User: A leucine ringed by the binder's nonpolar side chains marks this site on restriction endonuclease subunit S from Mycobacteriaceae.

The target sequence is: MGKLKLFRGKVISKLDIAASPGAYPIYSSSVHNHGLFGTYGRYMFDEELITWSVDGGGHFFYRPRHKFSVTNVCGYMRVLSNSISVPFLAYQLQALHSQLHFDYTLKAHPSVIRGAYHVRLPAIGEQQAIATALGDIDTEIGALKTRLLKACAIKAGMMQQLLTGRTRLPVEAAS

The starting minibinder is: MSFLSFSDLIAIFGAFALLREGRRRKEPGSDSFLFSFFSKFGFKKKYIKKILKASSKSEEILKI

Folding the sequences together gives this model.
């Protein structure tokens, strides 16, 4: 019995999106914004999956259960075994991919992915503990990056106001 | 969403493999060394302890 099934998404055109507006995510080949291409009013899945970029070197993403679609330049992996933690597998695939991939011009079709990786699966309890620990660090890093971006934007706005003379700093000891 | 770099993930998964190997060989001090290593990556002590408790000396290799 196969424990993992690999597929490609389908063509989702700009006309398709315009015809059915809505909020369900569409993931594509971009590595930016975690693969989010857009949203619309239809969905292909409401299930836990792993997705990867077919055009862009096979970056892997964990997709918890939600309503979403993937385009034809995005692959998806369905995990069919209760002995495999999906988030653990996604983290390990990210690590393995970075070690093995030399040629980012090759498309990461399902058959290419199937031939490229041997995953190492400890007991399910260990997988779950590792995935939880990695998820906690990821959440903390994300929160810190968000705070940094906000602070930089505030700083830039204040510097613009000071340089244009719109706001003057208080001069408490101007004697 | 994942913000860990690929190099961080390589180092972290390498350390988990060393933990399993040290436990397979029952090497004294391997847990203590790896505890310090994981702390440097910002793992909270409670998560390191949970991983150590759940860790085994075996793993399955699966070809995708």
């Amino acid at each position: 019995m196969g424990k993992l099934k690999l597929f490609r998404g389908k063509v989702i055109s700009k006309l398709d999106i315009a015809a059915s507006p809505g909020a369900y995510p569409i993931y594509s080949s971009s590595v930016h914004n975690h693969g989010l291409f857009g949203t619309y009013g239809r969905y292909m899945f409401d299930e836990e999956l792993i997705t990867w970029s077919v055009d862009g070197g096979g970056h892997f993403f964990y997709r918890p259960r939600h309503k979403f679609s993937v385009t034809n330049v995005c692959g998806y992996m369905r995990v069919l075994s209760n002995s495999i933690s999906v988030p653990f597998l996604a983290y390990q695939l990210q690590a393995l991919h970075s070690q093995l991939h030399f040629d980012y011009t090759l498309k990461a079709h399902p058959s290419v992915i199937r031939g490229a990786y041997h995953v190492r699966l400890p007991a399910i309890g260990e997988q779950q503990a590792i995935a939880t620990a990695l998820g906690d660090i990821d959440t903390e890093i994300g929160a810190l990056k968000t705070r940094l971006l906000k602070a930089c934007a505030i700083k830039a706005g204040m510097m613009q106001q000071l340089l244009t003379g719109r706001t003057r700093l208080p001069v408490e000891a101007a004697s | 969403m994942s913000f860990l770099s690929f190099s961080d993930l390589i180092a972290i998964f390498g350390a988990f493999a060393l933990l399993r190997e040290g436990r397979r060989r029952k090497e004294p001090g391997s847990d203590s060394f790896l505890f310090s290593f994981f702390s440097k990556f910002g793992f909270k002590k409670k998560y390191i302890k949970k991983i150590l408790k759940a860790s085994s000396k075996s793993e399955e290799i699966l070809k995708i």

How do they fit together?

Reply: The structures here are modeled, so every effect on binding is a prediction rather than a measurement. That leucine, target Leu134, lies on a helix covered by the binder's opening loop, first helix and third helix. The binder's tail pairs as a strand with target residues Tyr117 to Leu121.

User: What does L4F+L62R do?

Reply: Binder Leu4, in the opening loop, rests against target Leu134, Ile137, Asp138 and Ile141. Binder Leu62, in the strand, meets target Lys3, Leu4, Val119 and Leu121. The pair is expected to hurt greatly, and no reliable bound arrangement emerges. A bulky ring or a charge could disturb these largely nonpolar patches, but the effects cannot be separated.

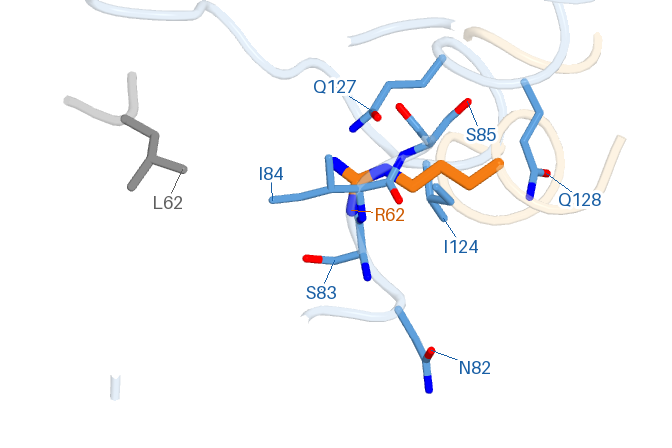
L62R is overlaid on the earlier pose, with the old side chain gray, the new one orange, and target residues including Ile84 and Ile124 blue. Only one of the repeated predictions is pictured each time, with dashes for its possible hydrogen bonds; a bond that most other predictions lack is treated as absent in the text.

User: What about F6Q+R20N?

Reply: Both sit in the binder's first helix, where Phe6 touches target His59, Gln94 and Ser98, and Arg20 touches target Pro122 and forms a salt bridge with Glu126. This variant is a far poorer predicted binder, with uncertain placement. Losing the salt bridge may contribute, though either mutation could be responsible.

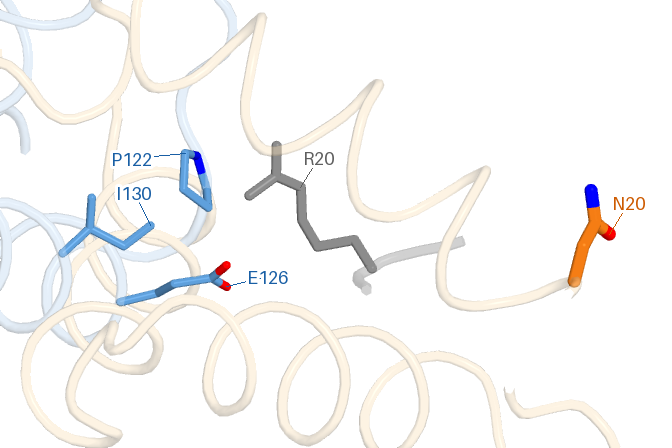
R20N is overlaid on the earlier pose beside target Pro122, Glu126 and Ile130.

User: And F6N alone?

Reply: Replacing that same ring beside target His59, Gln94 and Ser98 is computed to be favorable, and F6N is carried forward. Binder Asn6 keeps only the contact with target Ser98. A small polar side chain may suit this polar patch better than a large oily one.

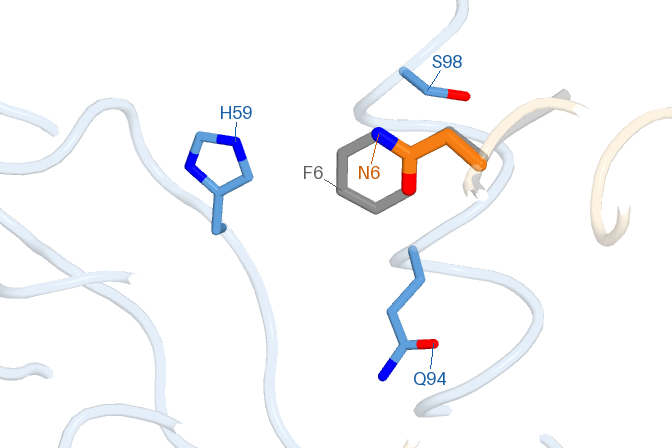
F6N is shown with target His59, Gln94 and Ser98.

User: How does I12V+Y47D compare with that design?

Reply: Binder Ile12, in the first helix, touches target Leu134, while binder Tyr47, in the third, lies over target Thr132, Ala133 and Asp136. Together the mutations are expected to help, and both stay. Val12 only grazes target Leu134, and Asp47 touches target Ala133 near the like-charged Asp136. Binder Asn6 gains a hydrogen bond to target Gln94, but binder Lys44 loses its salt bridge to target Asp136. These mixed changes do not readily explain the gain.

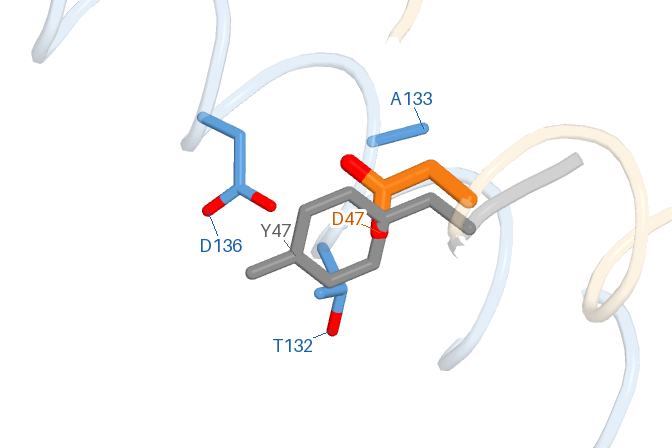
Y47D is shown with target Thr132, Ala133 and Asp136.

User: What happens with F16Y+E60A?

Reply: Binder Phe16, in the first helix, leans on target Ile130. In the strand, binder Glu60 makes a salt bridge to target Lys3 and a backbone hydrogen bond to Leu121. The combination is computed to be strongly unfavorable, leaving no dependable complex. A hydroxyl beside a nonpolar surface or the missing charge pair could be the cause.

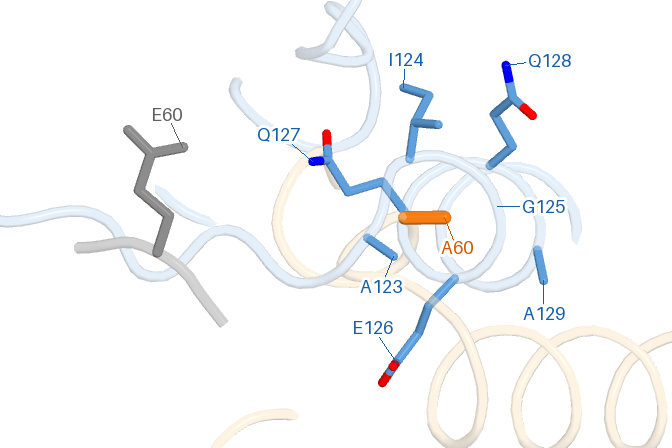
E60A is overlaid on the earlier pose with target Ala123 through Ala129.

User: And E60P?

Reply: This replaces the same glutamate, the partner of target Lys3 and Leu121, and is expected to hurt badly. The binder cannot be placed with confidence. Proline has neither a negative charge nor a backbone amide hydrogen, so it probably disrupts strand pairing as well as removing the salt bridge.

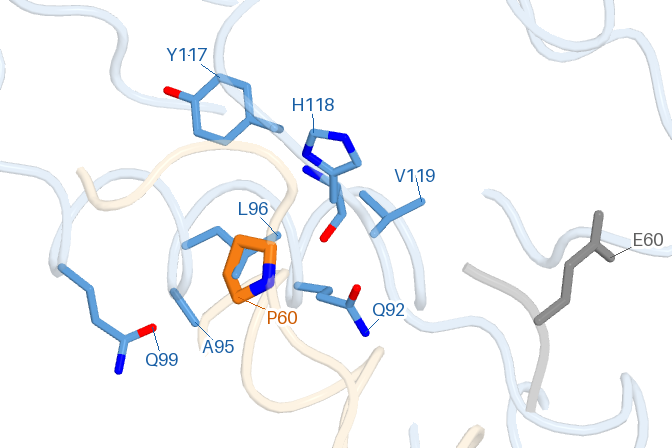
E60P is overlaid on the earlier pose with target residues including Gln92, Tyr117 and Val119.

User: What about its neighbor, E59V?

Reply: Binder Glu59, in the loop before the strand, forms a salt bridge with target Arg120. The valine variant is a much poorer predicted binder, without a trustworthy pose. Valine cannot pair with arginine, which suggests that this charge pair helps position the tail.

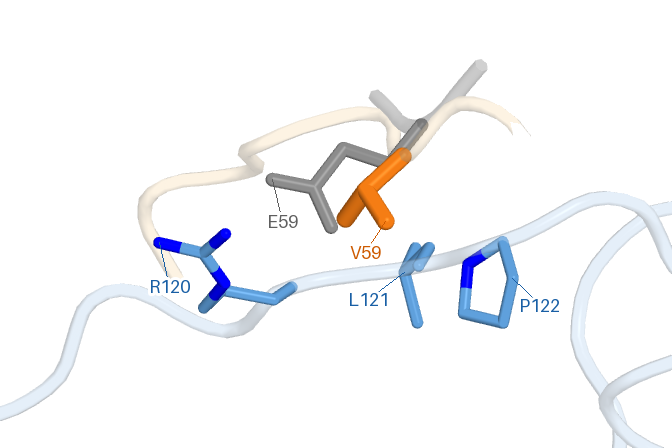
E59V is shown with target Arg120, Leu121 and Pro122.

User: How does F16L+S58E fare?

Reply: Binder Phe16 contacts target Ile130, and binder Ser58, in a loop, just brushes target Pro122 and Ala123. This is a better predicted binder and becomes the best design so far. Leu16 and Glu58 keep those respective contacts. Binder Leu4 and Val12 settle against target Ile141 and Leu134, and binder Ser55 gains a hydrogen bond to target Glu126, though binder Arg20 loses some packing. The smaller leucine may let the helix seat closer, but neither mutation can be credited alone.

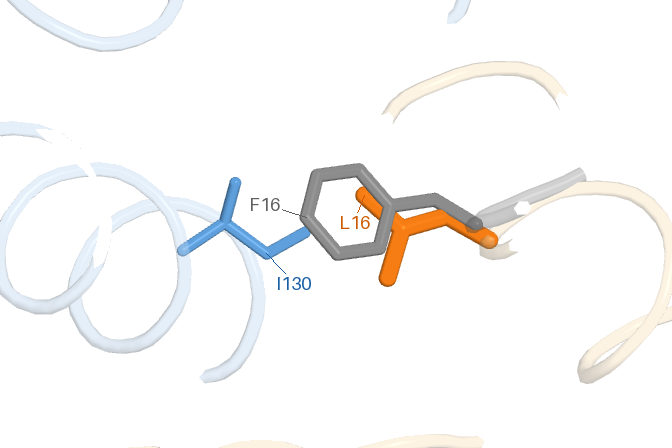
F16L is shown with target Ile130.

User: What does R20V+I64M do?

Reply: Binder Arg20 pairs with target Glu126. The binder's terminal Ile64 nestles among target Leu4, Leu6, Ile113, Tyr117 and Val119. Changing both is computed to be highly unfavorable, and the new contacts are uncertain. The lost salt bridge, a poor fit for the longer methionine, or both may be to blame.

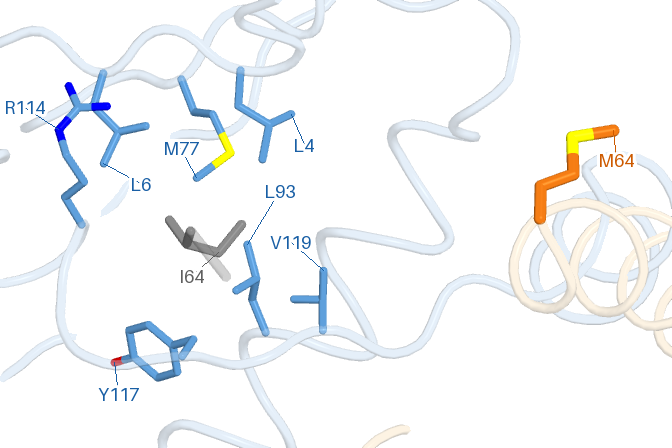
I64M is overlaid on the earlier pose with target residues including Leu4, Tyr117 and Val119.

User: And E58R?

Reply: Binder Glu58 only skims target Pro122 and Ala123. Reversing its charge is expected to hurt severely, and no convincing pose results. Such light contacts do not explain this, although repulsion from nearby target Arg120 is a possibility.

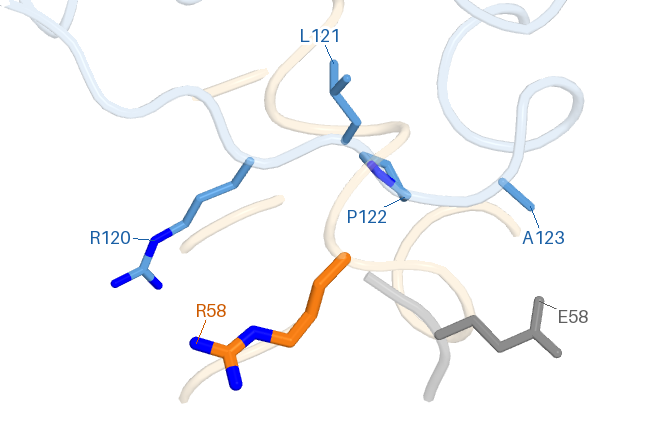
E58R is overlaid on the earlier pose with target Arg120 through Ala123.

User: What about F13L?

Reply: Binder Phe13, in the first helix, reaches target Phe88, Tyr91, Gln92, Ala95 and Leu134. Leucine here makes a poorer predicted binder. It retains only target Gln92, so the aromatic ring seems to fill a space between target helices that leucine cannot span.

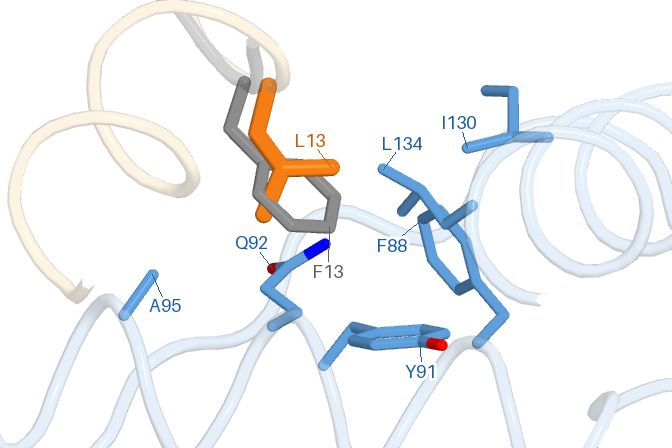
F13L is shown with target residues including Phe88, Tyr91 and Gln92.

User: How does L4K turn out?

Reply: Binder Leu4 covers target Leu134, Ile137 and Ile141, and its backbone hydrogen-bonds to Asp138. The mutation is computed to be unfavorable. Lys4 finds no stable partner, and binder Ser2 loses its hydrogen bond to target Asp138 while binder Phe3 shifts onto target Leu134 and Ile137. The loop probably rearranges to keep the charge off this oily surface.

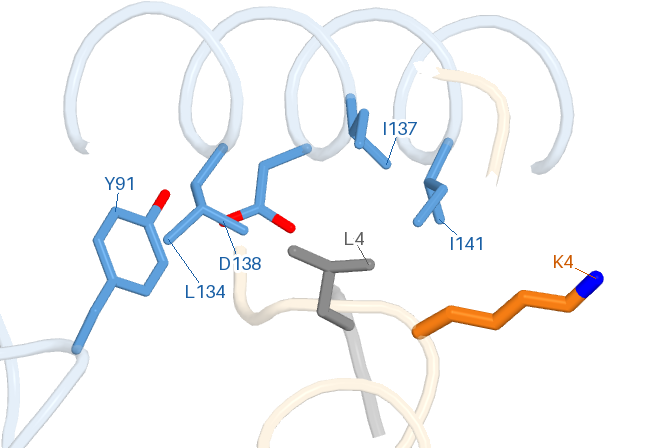
L4K is shown with target residues including Leu134, Ile137 and Ile141.

User: And I64V?

Reply: This shortens the binder residue lying among target Leu4, Leu6, Ile113, Tyr117 and Val119. The effect is computed to be about neutral, so Ile64 stays. Valine loses target Ile113 but keeps the rest, including the backbone hydrogen bond to Tyr117. A similar branched, nonpolar shape is apparently enough.

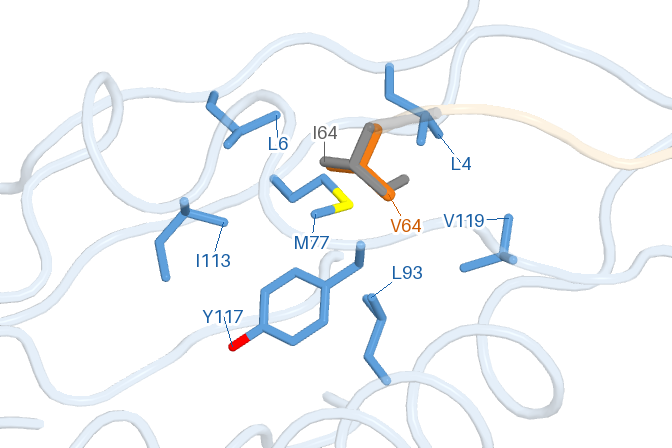
I64V is shown with target residues including Leu4, Ile113 and Tyr117.

User: What does D47T do?

Reply: Binder Asp47 sits on target Ala133, close to Asp136. Threonine is expected to hurt. It still touches target Ala133 and removes an apparent charge repulsion, so the contacts do not account for the result.

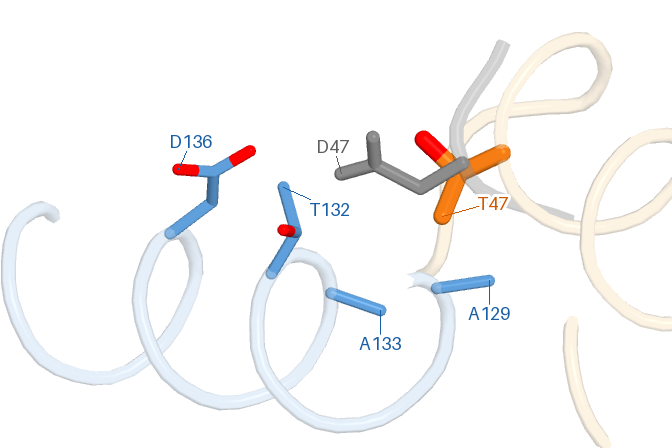
D47T is shown with target Ala129, Thr132, Ala133 and Asp136.

User: And D47E?

Reply: Lengthening that same acid beside target Ala133 and Asp136 gives a better predicted binder, now the best design so far. Glu47 touches both residues despite the like charge. Binder Arg20 regains target Pro122, while binder Ser56 loses a backbone hydrogen bond to target Glu126. Glutamate's reach and helix preference may help, and nearby binder lysines might explain why both acids outdo threonine.

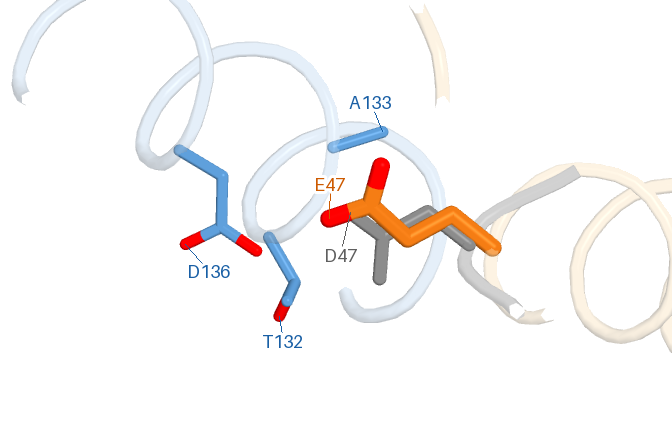
D47E is shown with target Thr132, Ala133 and Asp136.

User: What happens with I51M+S56R?

Reply: Binder Ile51, in the third helix, rests on target Ala129 and Ile130, while binder Ser56, in the following loop, hardly reaches target Glu126. The pair is computed to be very unfavorable, with no well-defined placement. Altered packing or a bulky positive group in the loop could each contribute.

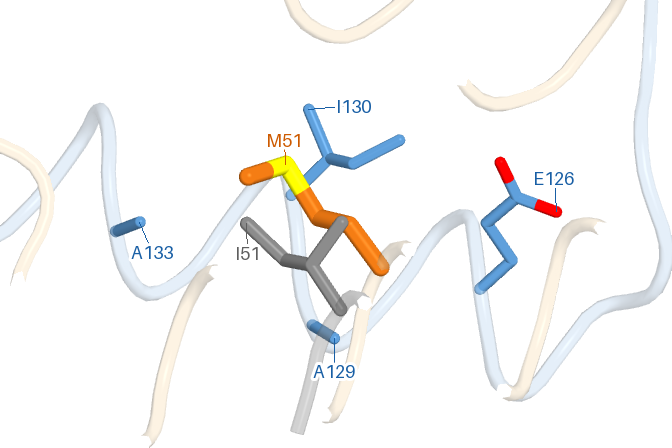
I51M is overlaid on the earlier pose with target Glu126, Ala129, Ile130 and Ala133.

User: How about E47D+I61V?

Reply: Binder Glu47 touches target Ala133 and Asp136, and binder Ile61, in the strand, lies against target His118 and Arg120. Shortening both is expected to hurt. Val61 keeps its partners, whereas Asp47 no longer rests against target Asp136. That fits the earlier preference for glutamate, though valine may contribute too.

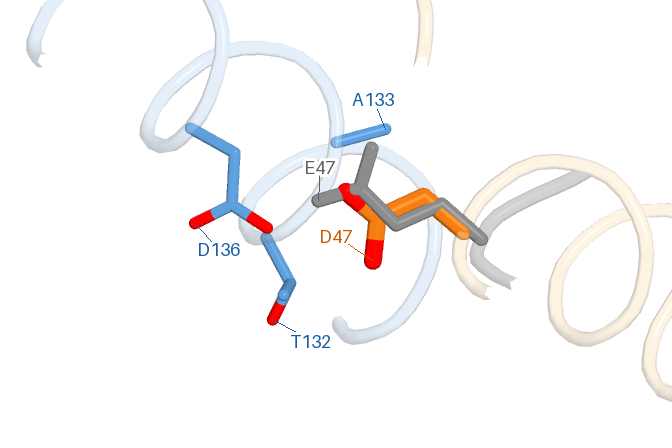
E47D is shown with target Thr132, Ala133 and Asp136.

User: What does I64Q do?

Reply: Binder Ile64 now contacts target Leu4, Ile113, Tyr117 and Val119. With glutamine, the design is a far poorer predicted binder and has no reliable pose. Since valine is tolerated, the likely problem is a polar amide in a nonpolar pocket.

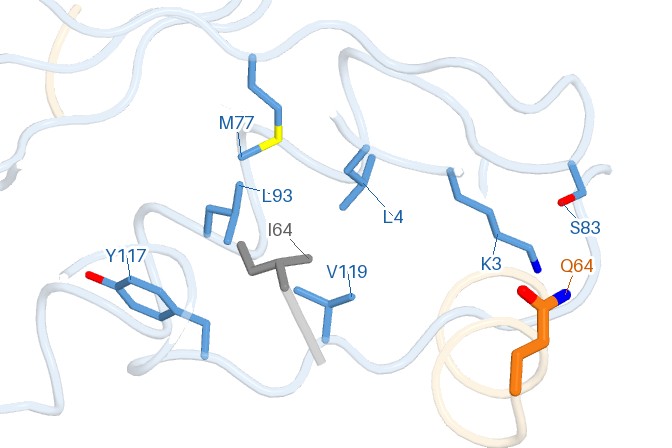
I64Q is overlaid on the earlier pose with target residues including Leu4, Tyr117 and Val119.

User: Which design is best overall?

Reply: The design carrying F6N+I12V+F16L+Y47E+S58E, which is a far better predicted binder than the start.

Its sequence is: MSFLSNSDLIAVFGALALLREGRRRKEPGSDSFLFSFFSKFGFKKKEIKKILKASSKEEEILKI

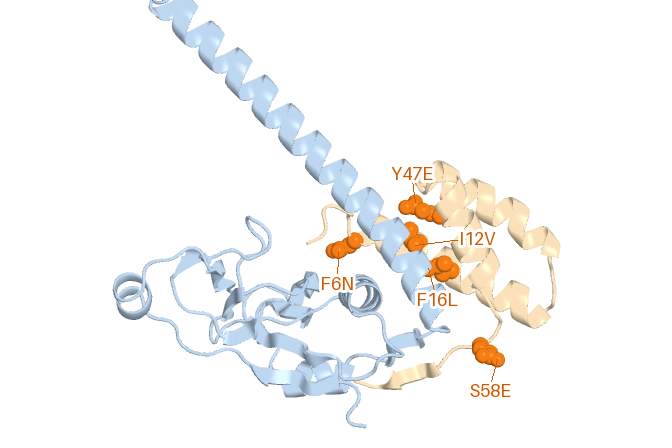
The whole final complex shows the target in pale blue, the binder in pale orange, and side chains that differ from the start as orange spheres.

User: What does this target want from a binder?

Reply: The predictions favor nonpolar cover for the target helices: binder Leu4 against target Leu134, Ile137 and Ile141, and an aromatic ring at binder position 13 against target Phe88 and Tyr91. Binder Val12, Leu16 and Ile51 extend that cover, though none is tested alone. At the edges, they favor a small polar Asn6 and an acidic Glu47 on the binder.

In the binder's tail, they favor intact strand pairing, Glu59 and Glu60 facing target Arg120 and Lys3, and isoleucine or valine at the end. Binder Arg20 and Leu62 seem worth keeping, on evidence from paired mutations only. The predictions argue against lysine at binder position 4, leucine at 13, arginine at 58, valine at 59, proline at 60 and a polar amide at 64.